The target is the CRISPR-associated endoribonuclease Cas2 from Euryarchaeota.

Target sequence: MPSKFVLIAYDITDNSLRNRLVDVLFYFNLQRVQYSVFLGYISETHLNHMVEQIYDDFEHEDVKILIVEICKGCFKNIRSINYDIPKEERKHLVV

Starting binder: GDEEFKKLALELAEFVMRKLGSKDKDFAALSFKIFFKRLKRARAEGLTVRELLERLAKVRAIVYPKVLSEEEFFEIFKEFFEENGYEVN

All structures here are computed rather than measured, as is every verdict on whether an edit helps, harms or preserves binding.

## Candidate 1

How would the binder edit I62F change the interaction with the target?

Prediction: It likely wouldn't change its strength. In the binder's third helix, Ile62 rests against the target's Tyr55. The larger phenylalanine also reaches the target's Val51, but without a clear gain. The starting design remains the incumbent, the best design so far.

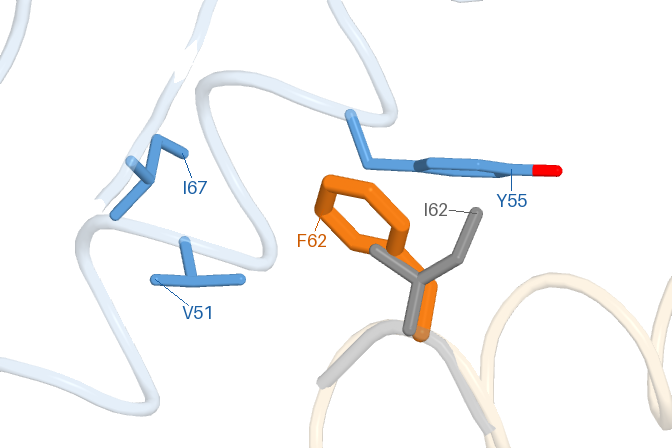
I62F near the target's Val51, Tyr55 and Ile67, with the old side chain gray, the new one orange and target residues blue. Dashes in these pictures mark polar contacts in a single prediction; the text counts only contacts that most of the models share.

## Candidate 2

Were the binder to carry E14K, how would it fare against the incumbent?

Prediction: Likely far worse. Glu14, in the first helix, has no lasting contact with the target, yet lysine leaves the binder without a reliable docked position. Contacts don't explain this; reversing the charge may disturb the binder's own fold.

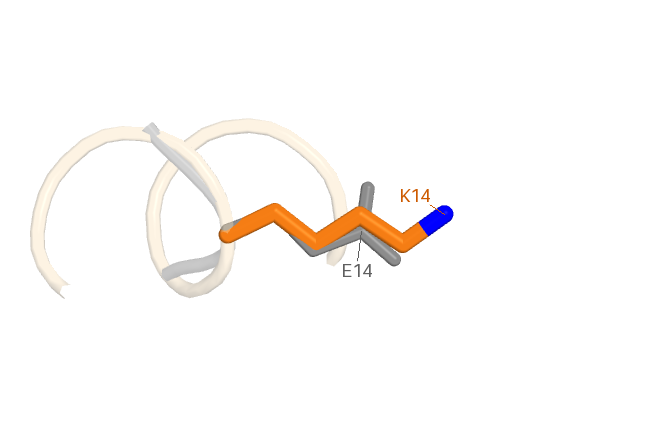
E14K laid onto the incumbent's pose, with no target residue close enough to draw.

## Candidate 3

What would you expect K58V to do to binding strength, if anything?

Prediction: Probably weaken it greatly. Lys58, in the third helix, only grazes the target's Tyr55, but with valine no dependable complex emerges. Valine branches close to the backbone and suits helices less well, so it may unsettle this one.

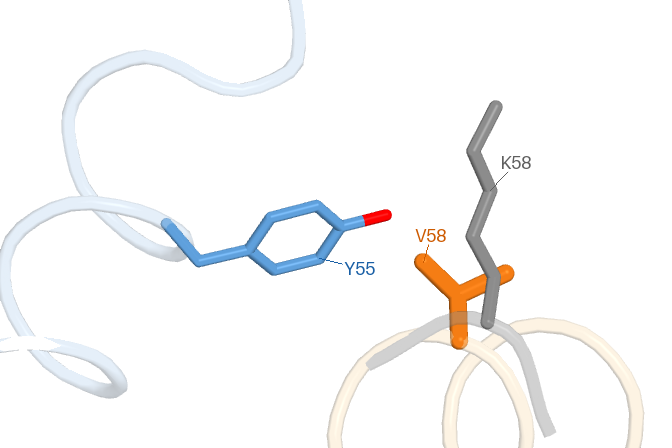
K58V beside the target's Tyr55.

## Candidate 4

Could A57G with I62F cost the binder some of its grip?

Prediction: Yes, the modelled grip loosens sharply. Phe62 again meets the target's Val51 and Tyr55, and was neutral alone, which points to A57G. Neither alanine nor glycine at 57 holds the target, so flexible glycine may act by destabilizing the third helix.

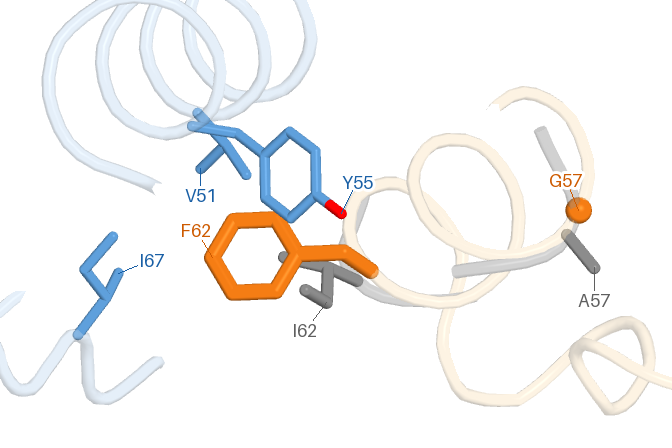
I62F and A57G, with the target's Val51, Tyr55 and Ile67.

## Candidate 5

T48S with I62F: keep or toss, binding-wise?

Prediction: Either, as binding looks unaffected. Binder position 48 lies in a loop and engages the target with neither side chain, while Phe62 packs as before. The binder's Lys66 no longer sits near the like-charged Lys4 of the target, to no evident benefit. The incumbent stays.

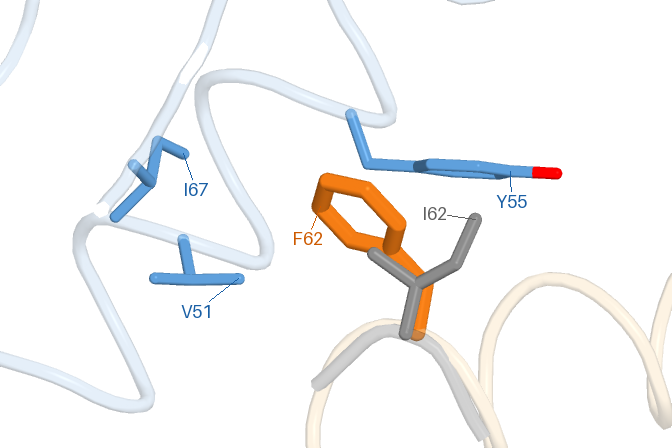
I62F near the target's Val51, Tyr55 and Ile67.

## Candidate 6

How would I62F with K78R change the interaction?

Prediction: It would likely be about as strong, so neither edit is retained. Phe62 again adds the target's Val51. K78R preserves a positive charge in the fourth helix, where neither residue makes a stable target contact.

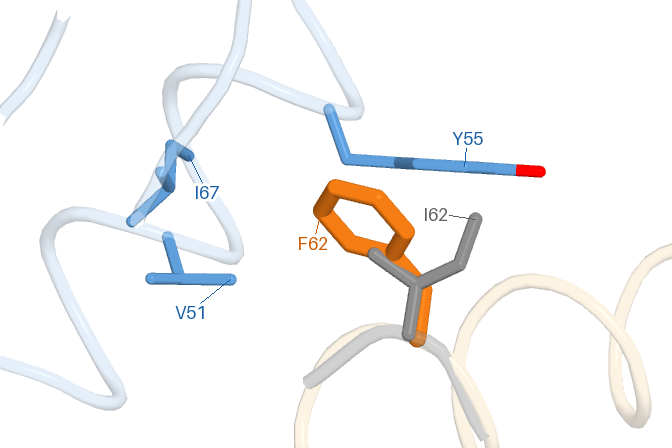
I62F with the target's Val51, Tyr55 and Ile67.

## Candidate 7

Were the binder to carry R38L and I62F, how would it fare?

Prediction: Likely far worse than the incumbent. Arg38, in the second helix, forms salt bridges with the target's Asp56 and Glu59, which uncharged leucine cannot do. The binding mode becomes uncertain, and since I62F alone is tolerated, losing those bridges is the probable cause.

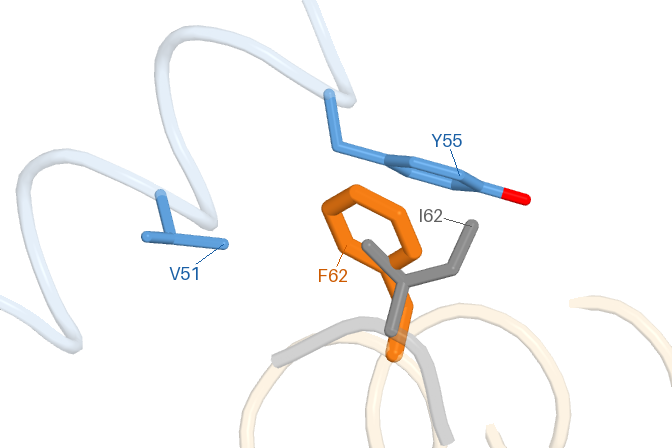
I62F beside the target's Val51 and Tyr55.

## Candidate 8

What would you expect D26H with K33H to do to binding?

Prediction: Probably weaken it severely. In the second helix, Asp26 hydrogen-bonds to and packs against the target's Thr45, while Lys33 brushes its His49 and Glu52. With two histidines, no convincing arrangement is found. Losing the hydrogen bond or the positive charge could matter; the edits cannot be separated.

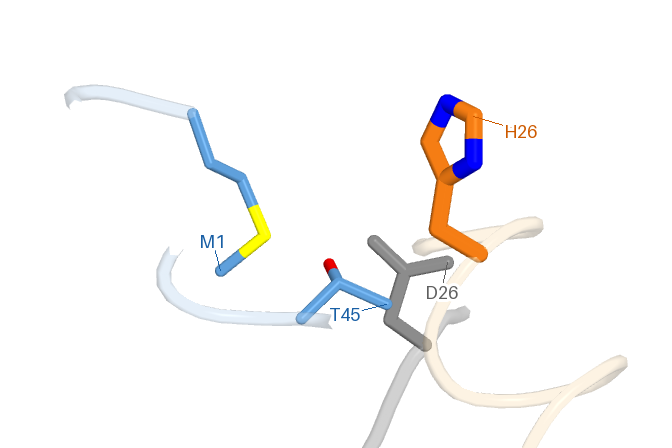
D26H near the target's Met1 and Thr45.

## Candidate 9

Could K33V with V59H cost the binder some of its grip?

Prediction: Yes, much of its computed grip goes. The binder's Val59, in the third helix, lies against the target's Tyr55, where a larger, polar histidine may fit poorly. K33V removes a positive charge near the target's Glu52. The variant has no reliable placement, and either edit could be responsible.

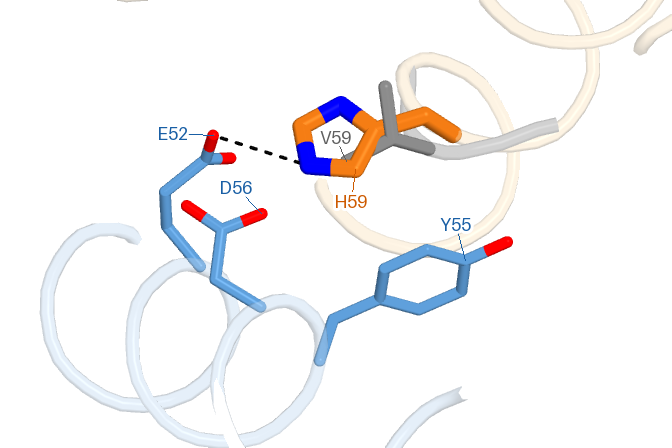
V59H near the target's Glu52, Tyr55 and Asp56.

## Candidate 10

K37Y with R38Q: keep or toss, binding-wise?

Prediction: Toss; binding is expected to worsen greatly. The binder's Lys37 pairs with the target's Glu52 and Asp56, and its Arg38 with Asp56 and Glu59. Tyrosine and glutamine can hydrogen-bond but carry no charge, plausibly why this variant finds no settled position on the acidic patch.

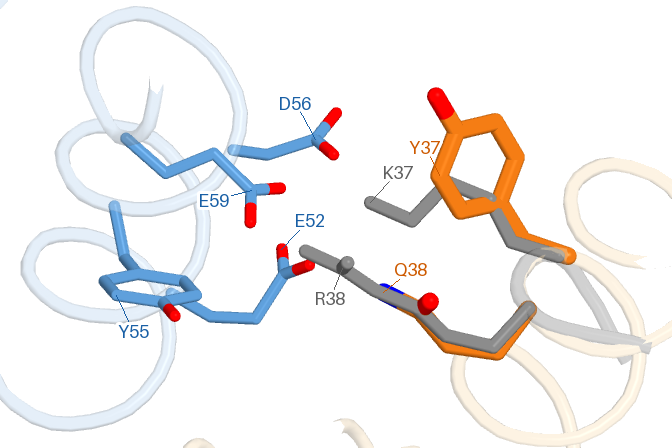
K37Y and R38Q laid onto the incumbent's pose, with the target's Glu52, Tyr55, Asp56 and Glu59.

## Candidate 11

How would R41Y with I62D change the interaction?

Prediction: It would likely weaken it drastically. Arg41, in the second helix, bridges to the target's Asp56 and Glu59. Tyrosine gives up that charge, while Asp62 replaces hydrophobic packing on the target's Tyr55 with an acid. Either could explain why no trustworthy complex forms.

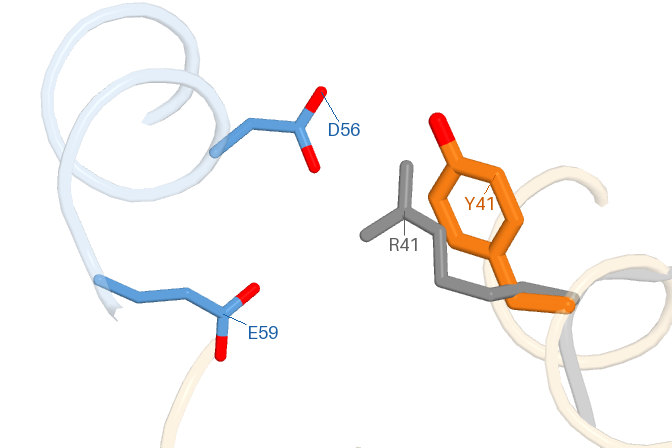
R41Y laid onto the incumbent's pose, with the target's Asp56 and Glu59.

## Candidate 12

Were the binder to carry F27M, how would it fare against the incumbent?

Prediction: Likely better. Neither phenylalanine nor methionine at this second-helix position keeps a target contact, so contacts don't explain the gain. Flexible methionine may let the binder's helices settle together more comfortably. This candidate becomes the incumbent, and F27M is carried forward.

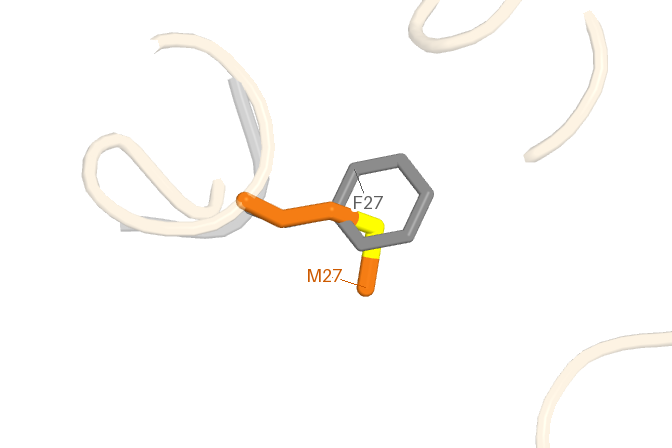
F27M, with no target residue close enough to draw.

## Candidate 13

What would you expect D26S with K37R to do to binding?

Prediction: Probably weaken it greatly. The incumbent's Asp26 packs against the target's Thr45, whereas the smaller serine only skims Thr45 and His49. Arg37 keeps lysine's salt bridges to the target's Glu52 and Asp56. That casts suspicion on D26S, though neither edit is tested alone.

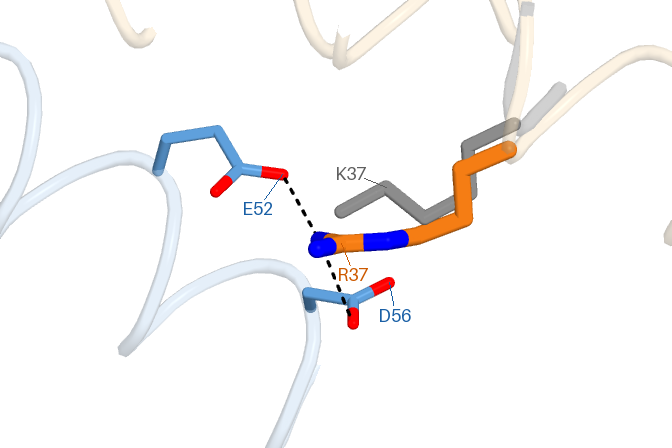
K37R with the target's Glu52 and Asp56.

## Candidate 14

Could I62F, now alongside Met27, cost the binder some grip?

Prediction: No, the modelled grip stays about as before. Phenylalanine again extends the packing from the target's Tyr55 to Val51, and again the extra contact brings no clear advantage. The incumbent keeps Ile62.

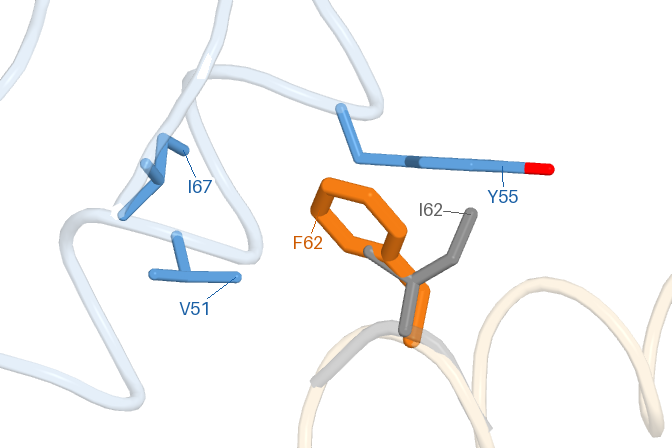
I62F near the target's Val51, Tyr55 and Ile67.

## Candidate 15

R41Y with Y64E: keep or toss, binding-wise?

Prediction: Toss; computed binding falls steeply. Arg41's salt bridges are forfeited, and the binder's loop residue Tyr64, which leans on the target's Asn48, trades its ring for an acid. No credible docking remains. Both R41Y variants fare badly, but each carries a second edit that may share the blame.

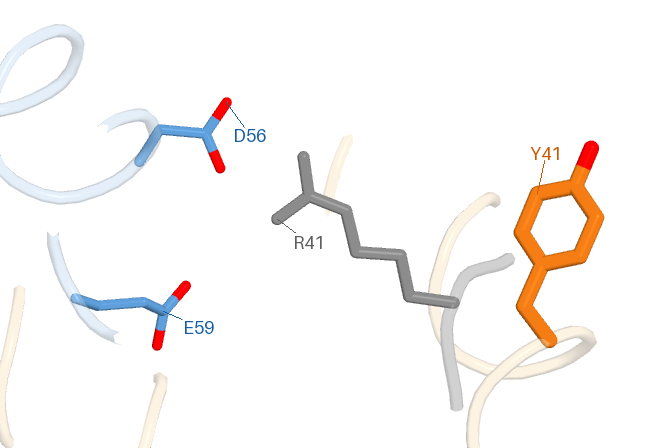
R41Y laid onto the incumbent's pose, beside the target's Asp56 and Glu59.

## Candidate 16

How would F36K change the interaction?

Prediction: It would likely weaken it greatly. Neither residue at this second-helix position has a lasting target contact. Phe36 may instead pack within the binder, where a charged lysine could disrupt the support for neighboring Lys37 and Arg38.

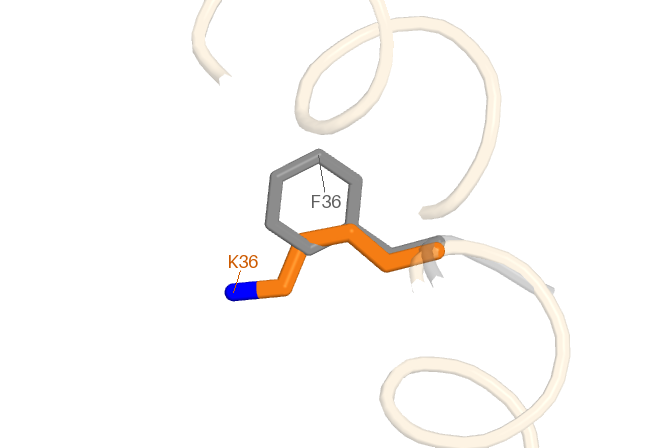
F36K, with no target residue close enough to draw.

## Candidate 17

Were the binder to carry N84R, how would it fare?

Prediction: Likely on par with the incumbent, which stays. Neither asparagine nor arginine at this fourth-helix position engages the target, so the added charge apparently finds no partner there.

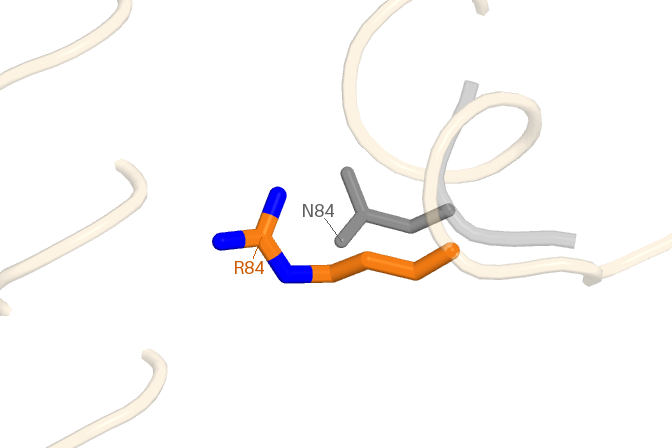
N84R, with no target residue close enough to draw.

## Candidate 18

What would you expect R60M with I62F to do to binding?

Prediction: Probably strengthen it. Phe62 covers the target's Val51 and Tyr55, while position 60, also in the third helix, has no stable target contact before or after. Since I62F alone is neutral on this incumbent, R60M appears to make the difference, perhaps through internal packing, though it may need Phe62. Both edits are kept.

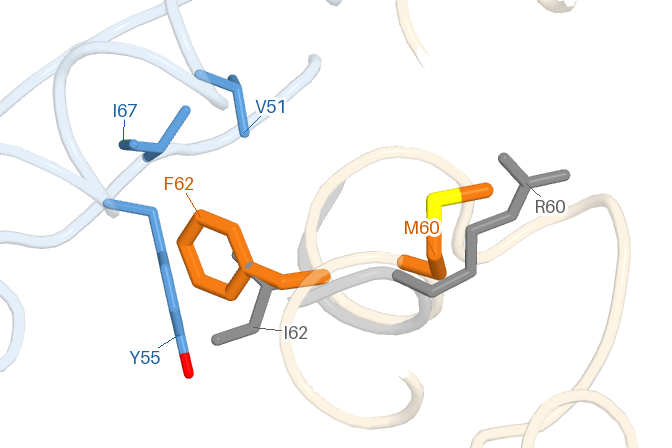
I62F and R60M, with the target's Val51, Tyr55 and Ile67.

## What the target wants

The best design carries F27M, R60M and I62F. It has a confidently modelled interface and is predicted to bind far better than the starting design.

Final binder: GDEEFKKLALELAEFVMRKLGSKDKDMAALSFKIFFKRLKRARAEGLTVRELLERLAKVMAFVYPKVLSEEEFFEIFKEFFEENGYEVN

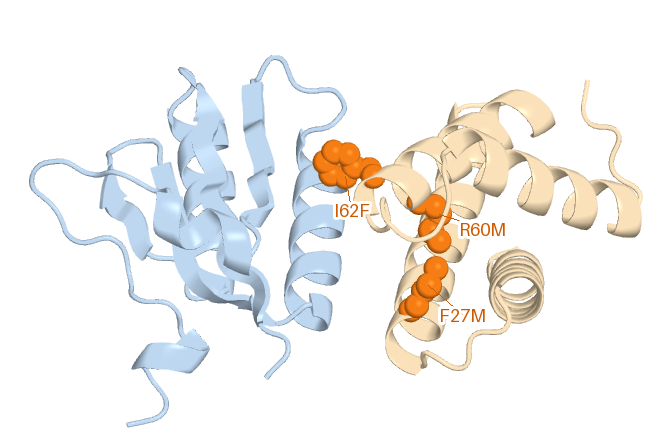
The final complex, target pale blue and binder pale orange, with side chains that differ from the start as orange spheres.

The predictions favor positive side chains at binder positions 37, 38 and 41, facing the target's acidic Glu52, Asp56 and Glu59. They also favor hydrophobic residues at 59 and 62 against the target's Tyr55, with either isoleucine or phenylalanine serving at 62, and retaining Asp26 against its Thr45.

The binder's Leu30, Ile34, Val63 and Tyr64 complete the packing along the target helix from Asn48 to Glu52, and its Lys66 pairs with the target's Glu69. Of these, only Tyr64 is edited, and never alone, so their individual importance is uncertain.

The predicted gains come with methionines at 27 and 60, neither in steady contact with the target, which suggests that the binder's own packing matters too. The predictions argue against neutralizing the basic cluster, placing polar or acidic groups at the hydrophobic contacts, and edits that may unsettle the supporting helices, such as E14K, F36K, A57G and K58V.